Biochemist: How does an antibody grip a largely helical surface where hydrophobic side chains sit among carboxylates and lysines, whose charges are costly to bury? That is the problem at this site on a stress-response A/B barrel domain-containing protein.

The target is: MIRHTVLFKFKPDFPAADRAAWIQGLNRMEGNIPGLLSLTHGPDVLRQDRSFDYAIVADFNAVEDIDVYNFHPLHEPLKKYSFPNSEQIVAVDFTL

The starting Fv is: VH: QITLKESGPTLVKPTQTLTLTCTVSGFSVTSSLIHWIRQPPGKALEWLGVILILGVKYYNAAFMSRLTITKDNSKNQVVLTMNNMDPVDTATYYCARLRSNSYHFDYWGQGTLVTVSS VL: DIQMTQSPSSLSASVGDRVTITCKASQDIYYWLAWYQQKPGKAPKLLIYDADKRYTGVPDRFSGSGYGTDFTFTISSLQPEDIATYFCQQLRGMRATFGQGTKLEIK

Co-folded model of the target and the binder:
Amino acid sequence: MIRHTVLFKFKPDFPAADRAAWIQGLNRMEGNIPGLLSLTHGPDVLRQDRSFDYAIVADFNAVEDIDVYNFHPLHEPLKKYSFPNSEQIVAVDFTL
Amino acid sequence: QITLKESGPTLVKPTQTLTLTCTVSGFSVTSSLIHWIRQPPGKALEWLGVILILGVKYYNAAFMSRLTITKDNSKNQVVLTMNNMDPVDTATYYCARLRSNSYHFDYWGQGTLVTVSS
Amino acid sequence: DIQMTQSPSSLSASVGDRVTITCKASQDIYYWLAWYQQKPGKAPKLLIYDADKRYTGVPDRFSGSGYGTDFTFTISSLQPEDIATYFCQQLRGMRATFGQGTKLEIK
Repeated sequence: MIRHTVLFKFKPDFPAADRAAWIQGLNRMEGNIPGLLSLTHGPDVLRQDRSFDYAIVADFNAVEDIDVYNFHPLHEPLKKYSFPNSEQIVAVDFTL
Repeated sequence: QITLKESGPTLVKPTQTLTLTCTVSGFSVTSSLIHWIRQPPGKALEWLGVILILGVKYYNAAFMSRLTITKDNSKNQVVLTMNNMDPVDTATYYCARLRSNSYHFDYWGQGTLVTVSS
Repeated sequence: DIQMTQSPSSLSASVGDRVTITCKASQDIYYWLAWYQQKPGKAPKLLIYDADKRYTGVPDRFSGSGYGTDFTFTISSLQPEDIATYFCQQLRGMRATFGQGTKLEIK
């Protein structure tokens, strides 16, 4: 079992409507992608100097399921919101 | 310095199997993708396929019954195998790099012309 | 599959002219479009990525625009060294398709 953890630091000008659409897209993925066991996401609550703005934590049955997830029709279009509107995106993928 | 180089036979007889190797330098096949693309003489580029970082494969539907793409991470190589070659498969074959989170091929090999004839 | 329809198929222009080439995608590809230059016997060279961004070292006379299905590539002032074939490429769903190409000649 693999945990996929992604942290986002957004650009200041990320439009609120696009961010809302992105979050709705995240919500549609749970239970609807083969090999995706769980998906949790949310904004940072401490807002410290070292904090990023938003996290996604997803658990997969096997590491290969991350490739399937990345290009799944429910996920791939969400990159049109997150990629141009993020200052930084970092990730760790580790075995449970 | 980033480079990609296609190697393999330049002449293949009809019905034979073509094997081409893309050897890359200046980056790792564990962090970037290598796509295979061909160009018949005087014609448009045709995308053939890709193997993803974790081994998932995507192939052009027109060729998928004859294609296999594999990679050897330790040798920094990606290998194209195409079965049952025909004279219409005569083309220059390229490997090209796609970086993570990109939608364009930033580096291409020089290409290798493969001729399929009796 | 996503089809890329490129026009014109060939173009003849004078040095200093503005040149425009278009690509139309059969489906929405967002901004995931690139433009390439290819000279005879050479591998393609990337000019424009993400529809409108110039790749490193590409002269300012080359530009791109568009979003969704309709994309435009422009050379603002044609130079003699710009004789080549130009084509677009999309990469939605990790399955690339290419425009048929535009042969550009200098009068």

Structural biologist: Every structure and binding effect here is a computed prediction, not a measurement. H: and L: mark the antibody's heavy and light chains, and unprefixed residues are the target's. Numbering is sequential along each chain. Each variant is built on, and compared with, the current lead.

Biochemist: H:L98, in CDR-H3, has no consistent contact with the target. What's the likely effect of L to M at position 98?

Structural biologist: Likely a loss in binding, so the starting design stays. The variant has no reliable bound structure, and contacts don't explain the loss.

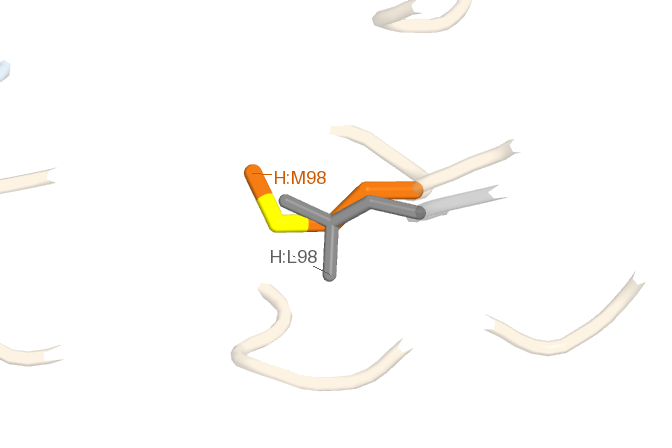
L to M at position H:98, old side chain gray and new orange, with no target residue (blue in other close-ups) near enough to draw. These views use one predicted model apiece and draw its polar contacts as dashes; some don't hold up in repeat predictions, and the text doesn't count them.

Biochemist: H:L54, in CDR-H2, rests against V63, E64 and D67, with a backbone hydrogen bond to D67. Is L to Y at position 54 tolerated without loss of affinity?

Structural biologist: Yes, and predicted affinity even improves greatly, making this the current lead. Tyrosine keeps those contacts and reaches I66. The H:G55 backbone gains a hydrogen bond to D67, though H:Y103 eases off F83. The larger ring probably covers the helix better.

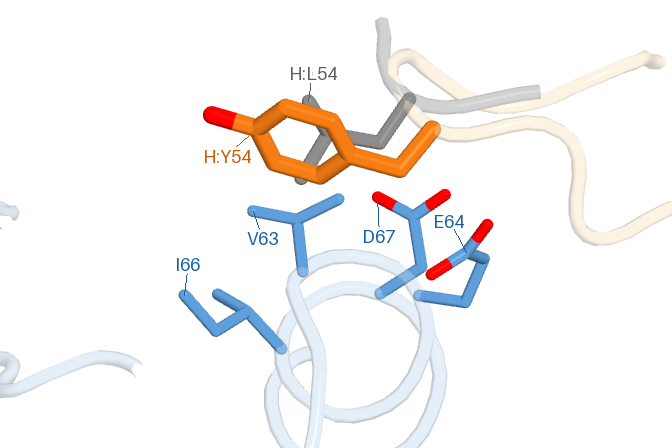
L to Y at position H:54, beside V63, E64, I66 and D67.

Biochemist: H:Y58 contacts F71, and L:Y30 lies against P77 and K80. With Y to L at position H:58 and Y to D at position L:30, is binding tighter or looser?

Structural biologist: Far looser, by prediction, with no dependable model of the complex. Losing aromatic surface may be responsible, but I can't blame either substitution alone.

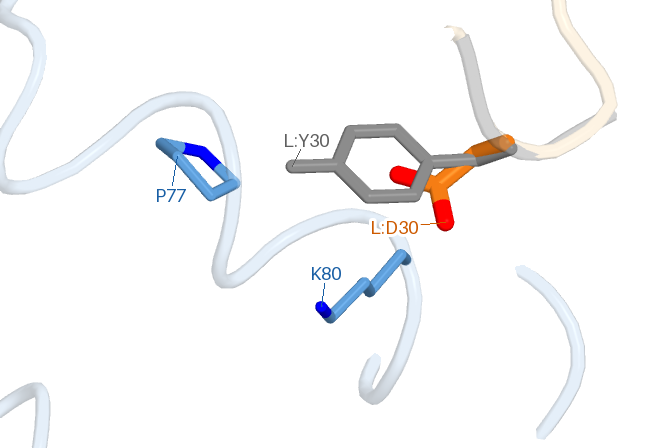
Y to D at position L:30, overlaid on the earlier pose near P77 and K80.

Biochemist: H:Y54 covers V63, E64, I66 and D67. What should we expect from Y to F at position 54?

Structural biologist: Likely no real change in binding, and tyrosine stays. Phenylalanine misses I66 but retains the rest, including the backbone hydrogen bond, suggesting that the ring matters more than the hydroxyl.

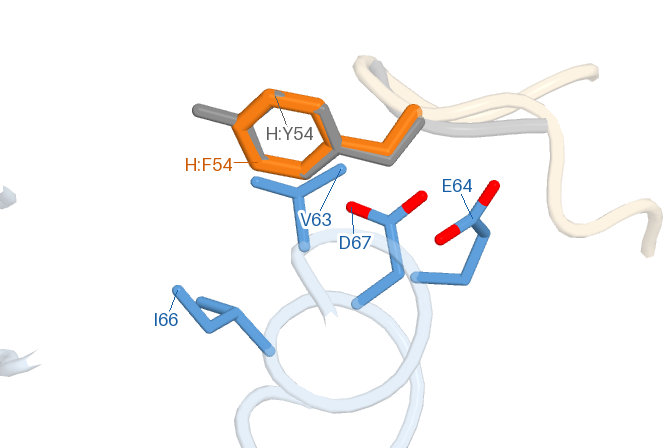
Y to F at position H:54, beside V63, E64, I66 and D67.

Biochemist: H:L52 sits against D67 and F71. Is L to E at position 52 tolerated?

Structural biologist: No, predicted affinity falls sharply, and the binding geometry becomes uncertain. Glutamate probably spoils a hydrophobic contact with F71 while repelling D67.

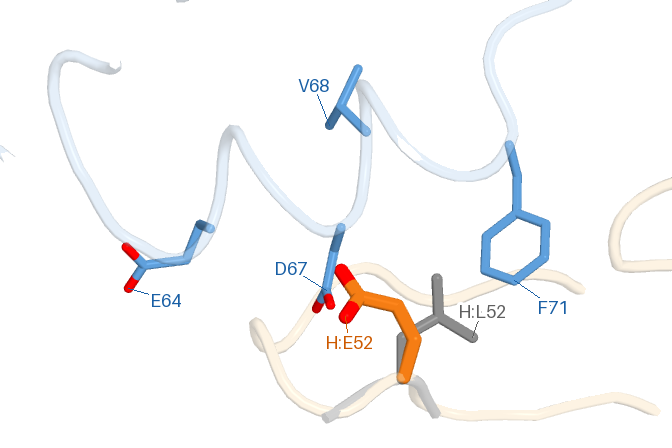
L to E at position H:52, overlaid on the earlier pose near E64, D67, V68 and F71.

Biochemist: H:Y58 contacts F71, while H:Y103 only grazes E76, K79 and F83. Does Y to F at position H:58 with Y to N at position H:103 make a tighter or looser binder?

Structural biologist: A much looser one is predicted, with no trustworthy placement on the target. Asparagine is the more drastic chemical change, but this pair can't separate the two effects.

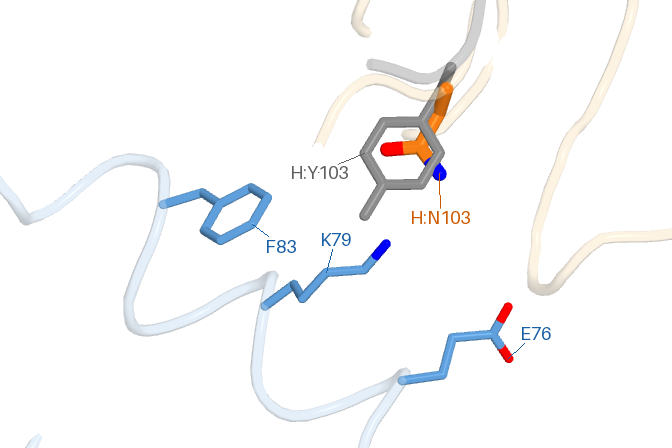
Y to N at position H:103, with E76, K79 and F83.

Biochemist: H:Y54 lies along the helix, and both it and H:G55 make backbone hydrogen bonds to D67. What's the likely effect of Y to D at position 54 plus G to D at position 55?

Structural biologist: Likely a large loss in binding. No clear bound arrangement emerges, but two new carboxylates would plausibly be repelled by E64 and D67, and the ring is gone too.

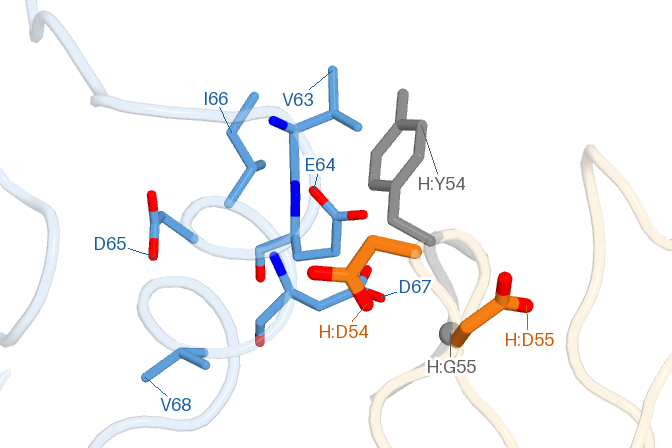
Y to D at position H:54 and G to D at position H:55, overlaid on the earlier pose beside V63 through V68.

Biochemist: L:W32, in CDR-L1, leans on E76, K79 and K80. Does affinity survive W to K at position 32?

Structural biologist: No, a steep drop is predicted, and the new contacts can't be assigned. Lysine could in principle pair with E76, but losing the broad indole and approaching two target lysines probably costs more.

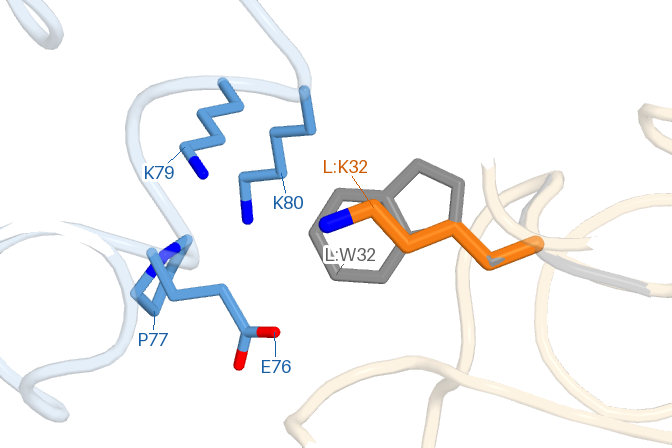
W to K at position L:32, overlaid on the earlier pose near E76, P77, K79 and K80.

Biochemist: H:Y103 brushes E76, K79 and F83. Relative to the current lead, does Y to E at position 103 tighten or loosen binding?

Structural biologist: It loosens predicted binding greatly, leaving no convincing complex. Such light contacts hardly explain that. The ring may support the loop, or glutamate may repel E76.

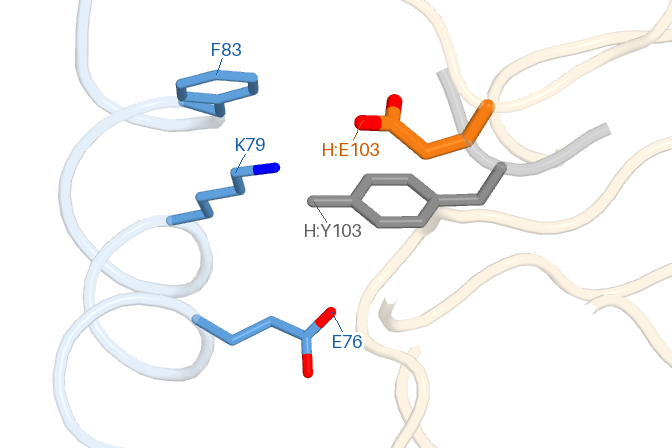
Y to E at position H:103, with E76, K79 and F83.

Biochemist: In CDR-L3, L:R92 skims E76 and P77, and L:M94 presses on F71. What comes of R to H at position 92 together with M to G at position 94?

Structural biologist: Likely a large gain in binding, and both enter the current lead. Each new residue grazes E76, and L:G94 also brushes F71. Elsewhere, H:L33 now meets F71, H:V56 meets V68, and the H:I53 backbone bonds to D67. Less bulk may let the heavy chain settle closer, though neither substitution can take sole credit.

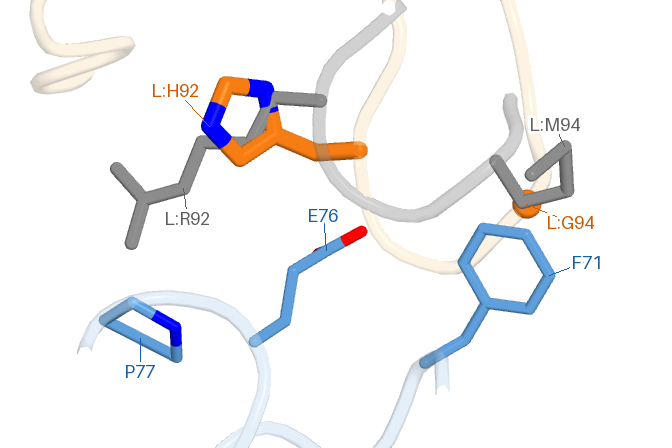
R to H at position L:92 and M to G at position L:94, with F71, E76 and P77.

Biochemist: So H:L33, in CDR-H1, now touches F71. Is L to H at position 33 tolerated?

Structural biologist: Yes, and predicted affinity improves, so histidine is carried forward. It still contacts F71, and H:Y103 gains a hydrogen bond to K79, while H:I53 loses its bond to D67 and H:Y58 its packing against F71. A compact ring may fit better here.

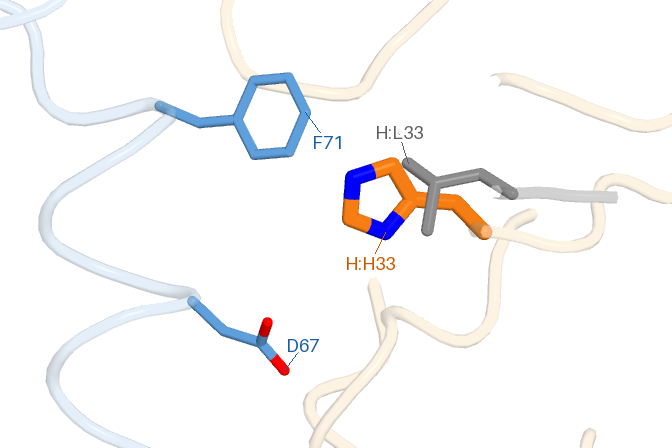
L to H at position H:33, beside D67 and F71.

Biochemist: With H:H33 against F71, does H to Y at position 33 give a tighter or looser binder?

Structural biologist: Looser, as modelled. Tyrosine keeps the F71 contact, but H:Y54 leaves I66, and the hydrogen bonds from H:V56 to D67 and H:Y103 to K79 disappear. The bigger ring may nudge the partners apart.

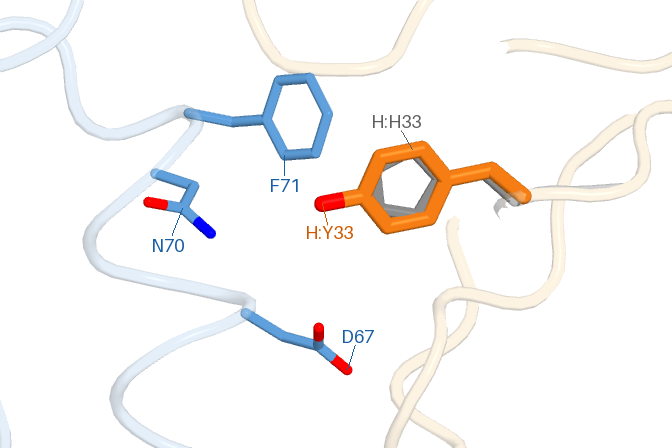
H to Y at position H:33, beside D67, N70 and F71.

Biochemist: In the current lead, H:Y54 covers V63, I66 and D67. What's the likely effect of Y to R at position 54?

Structural biologist: Likely a loss in binding. Arginine trades I66 for E64 and keeps its backbone bond to D67, but H:G55 and H:V56 lose theirs, and H:V56 no longer rests on D67. Complementary charge apparently can't replace the ring in seating this loop.

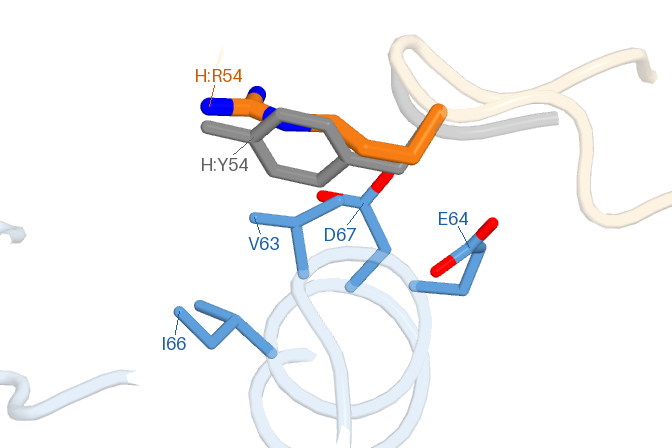
Y to R at position H:54, beside V63, E64, I66 and D67.

Biochemist: H:N101 hydrogen-bonds to K79 and lies against F83. Is N to M at position 101 tolerated?

Structural biologist: Yes, with predicted affinity about unchanged, so asparagine stays. Methionine keeps F83 and gives up the hydrogen bond. Perhaps that bond is worth little, or hydrophobic contact compensates.

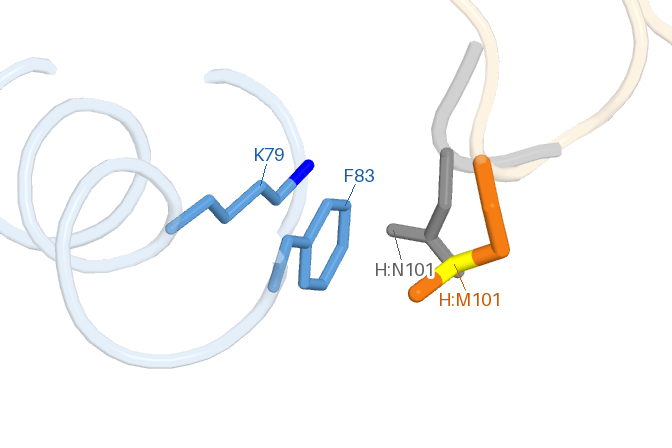
N to M at position H:101, with K79 and F83.

Biochemist: L:W32 now rests on E76 and K79. Is the variant with W to H at position 32 tighter or looser?

Structural biologist: Far looser, the prediction says. Histidine only just reaches E76. L:Y31 leaves P84, and the hydrogen bonds from H:V56 to D67 and H:Y103 to E76 go. Taken with the lysine variant, this suggests a need for tryptophan's broad surface.

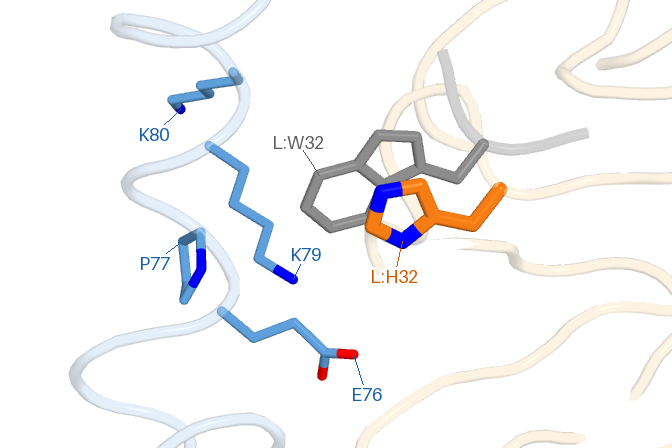
W to H at position L:32, with E76, P77, K79 and K80.

Biochemist: H:Y58 now just brushes V68, and L:G94 grazes F71 and E76. What should follow from Y to P at position H:58 plus G to P at position L:94?

Structural biologist: Likely a large loss in binding. L:P94 settles against F71, but H:P58 makes no lasting contact, H:V56 leaves E64 and V68, and H:Y103 loses its bond to E76. Either proline could be distorting the backbone.

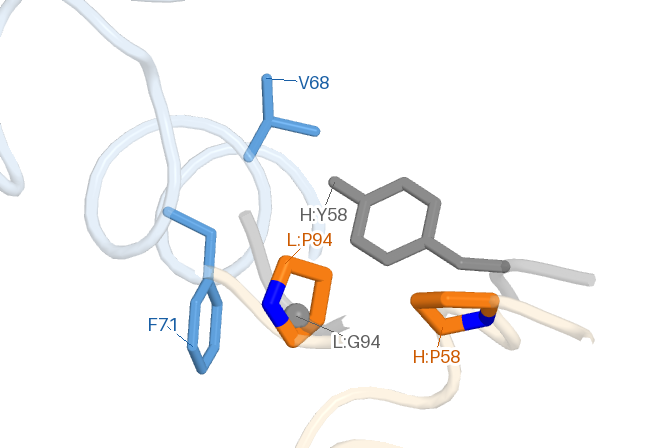
Y to P at position H:58 and G to P at position L:94, with V68 and F71.

Biochemist: H:Y54 contacts V63, I66 and D67, and H:N101 contacts K79 and F83. Is Y to R at position 54 tolerated alongside N to W at position 101?

Structural biologist: No, predicted affinity drops. Arginine forms a salt bridge with D67, and tryptophan spreads over N70, H75, K79 and F83. Yet H:G55 and H:V56 lose their backbone bonds to D67, as with arginine alone, and H:V56 leaves E64. The added contacts seemingly don't repay a disturbed CDR-H2.

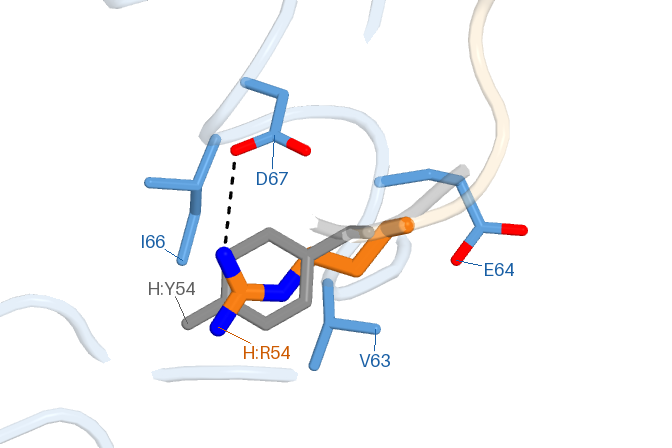
Y to R at position H:54 in the double variant, beside V63, E64, I66 and D67.

Biochemist: Which design comes out best overall?

Structural biologist: The one carrying L to Y at position H:54, R to H at position L:92, M to G at position L:94 and L to H at position H:33. It is predicted to bind far better than the start, with a confidently modelled interface.

Its sequence is: VH: QITLKESGPTLVKPTQTLTLTCTVSGFSVTSSHIHWIRQPPGKALEWLGVILIYGVKYYNAAFMSRLTITKDNSKNQVVLTMNNMDPVDTATYYCARLRSNSYHFDYWGQGTLVTVSS VL: DIQMTQSPSSLSASVGDRVTITCKASQDIYYWLAWYQQKPGKAPKLLIYDADKRYTGVPDRFSGSGYGTDFTFTISSLQPEDIATYFCQQLHGGRATFGQGTKLEIK

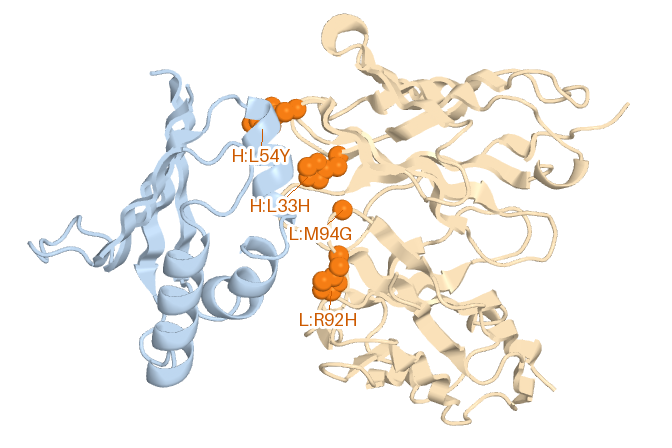
The whole final complex, target pale blue and binder pale orange, with side chains that differ from the start as orange spheres.

Biochemist: What does this target want from a binder?

Structural biologist: The predictions favor CDR-H2 seated on D67 through the backbones of H:Y54, H:G55 and H:V56, with tyrosine or phenylalanine at H:54. Around F71, they favor hydrophobic leucine at H:52 and compact histidine at H:33.

From E76 to P84, they favor aromatic cover: tryptophan at L:32, and tyrosine at H:103 hydrogen-bonding to E76 and K79. L:Y30 and L:Y31 extend that cover, though no variant isolates their value. H:101 accepts asparagine or methionine against F83. In CDR-L3, histidine at L:92 and glycine at L:94 are favored as a pair, flanking the backbone bond from L:G93 to E76.

They disfavor acids in place of these hydrophobic and aromatic residues, arginine at H:54, tyrosine at H:33, lysine or histidine at L:32, and paired prolines at H:58 and L:94. Despite the site's many charges, the predictions favor well-fitted rings and intact backbone hydrogen bonds over added charge.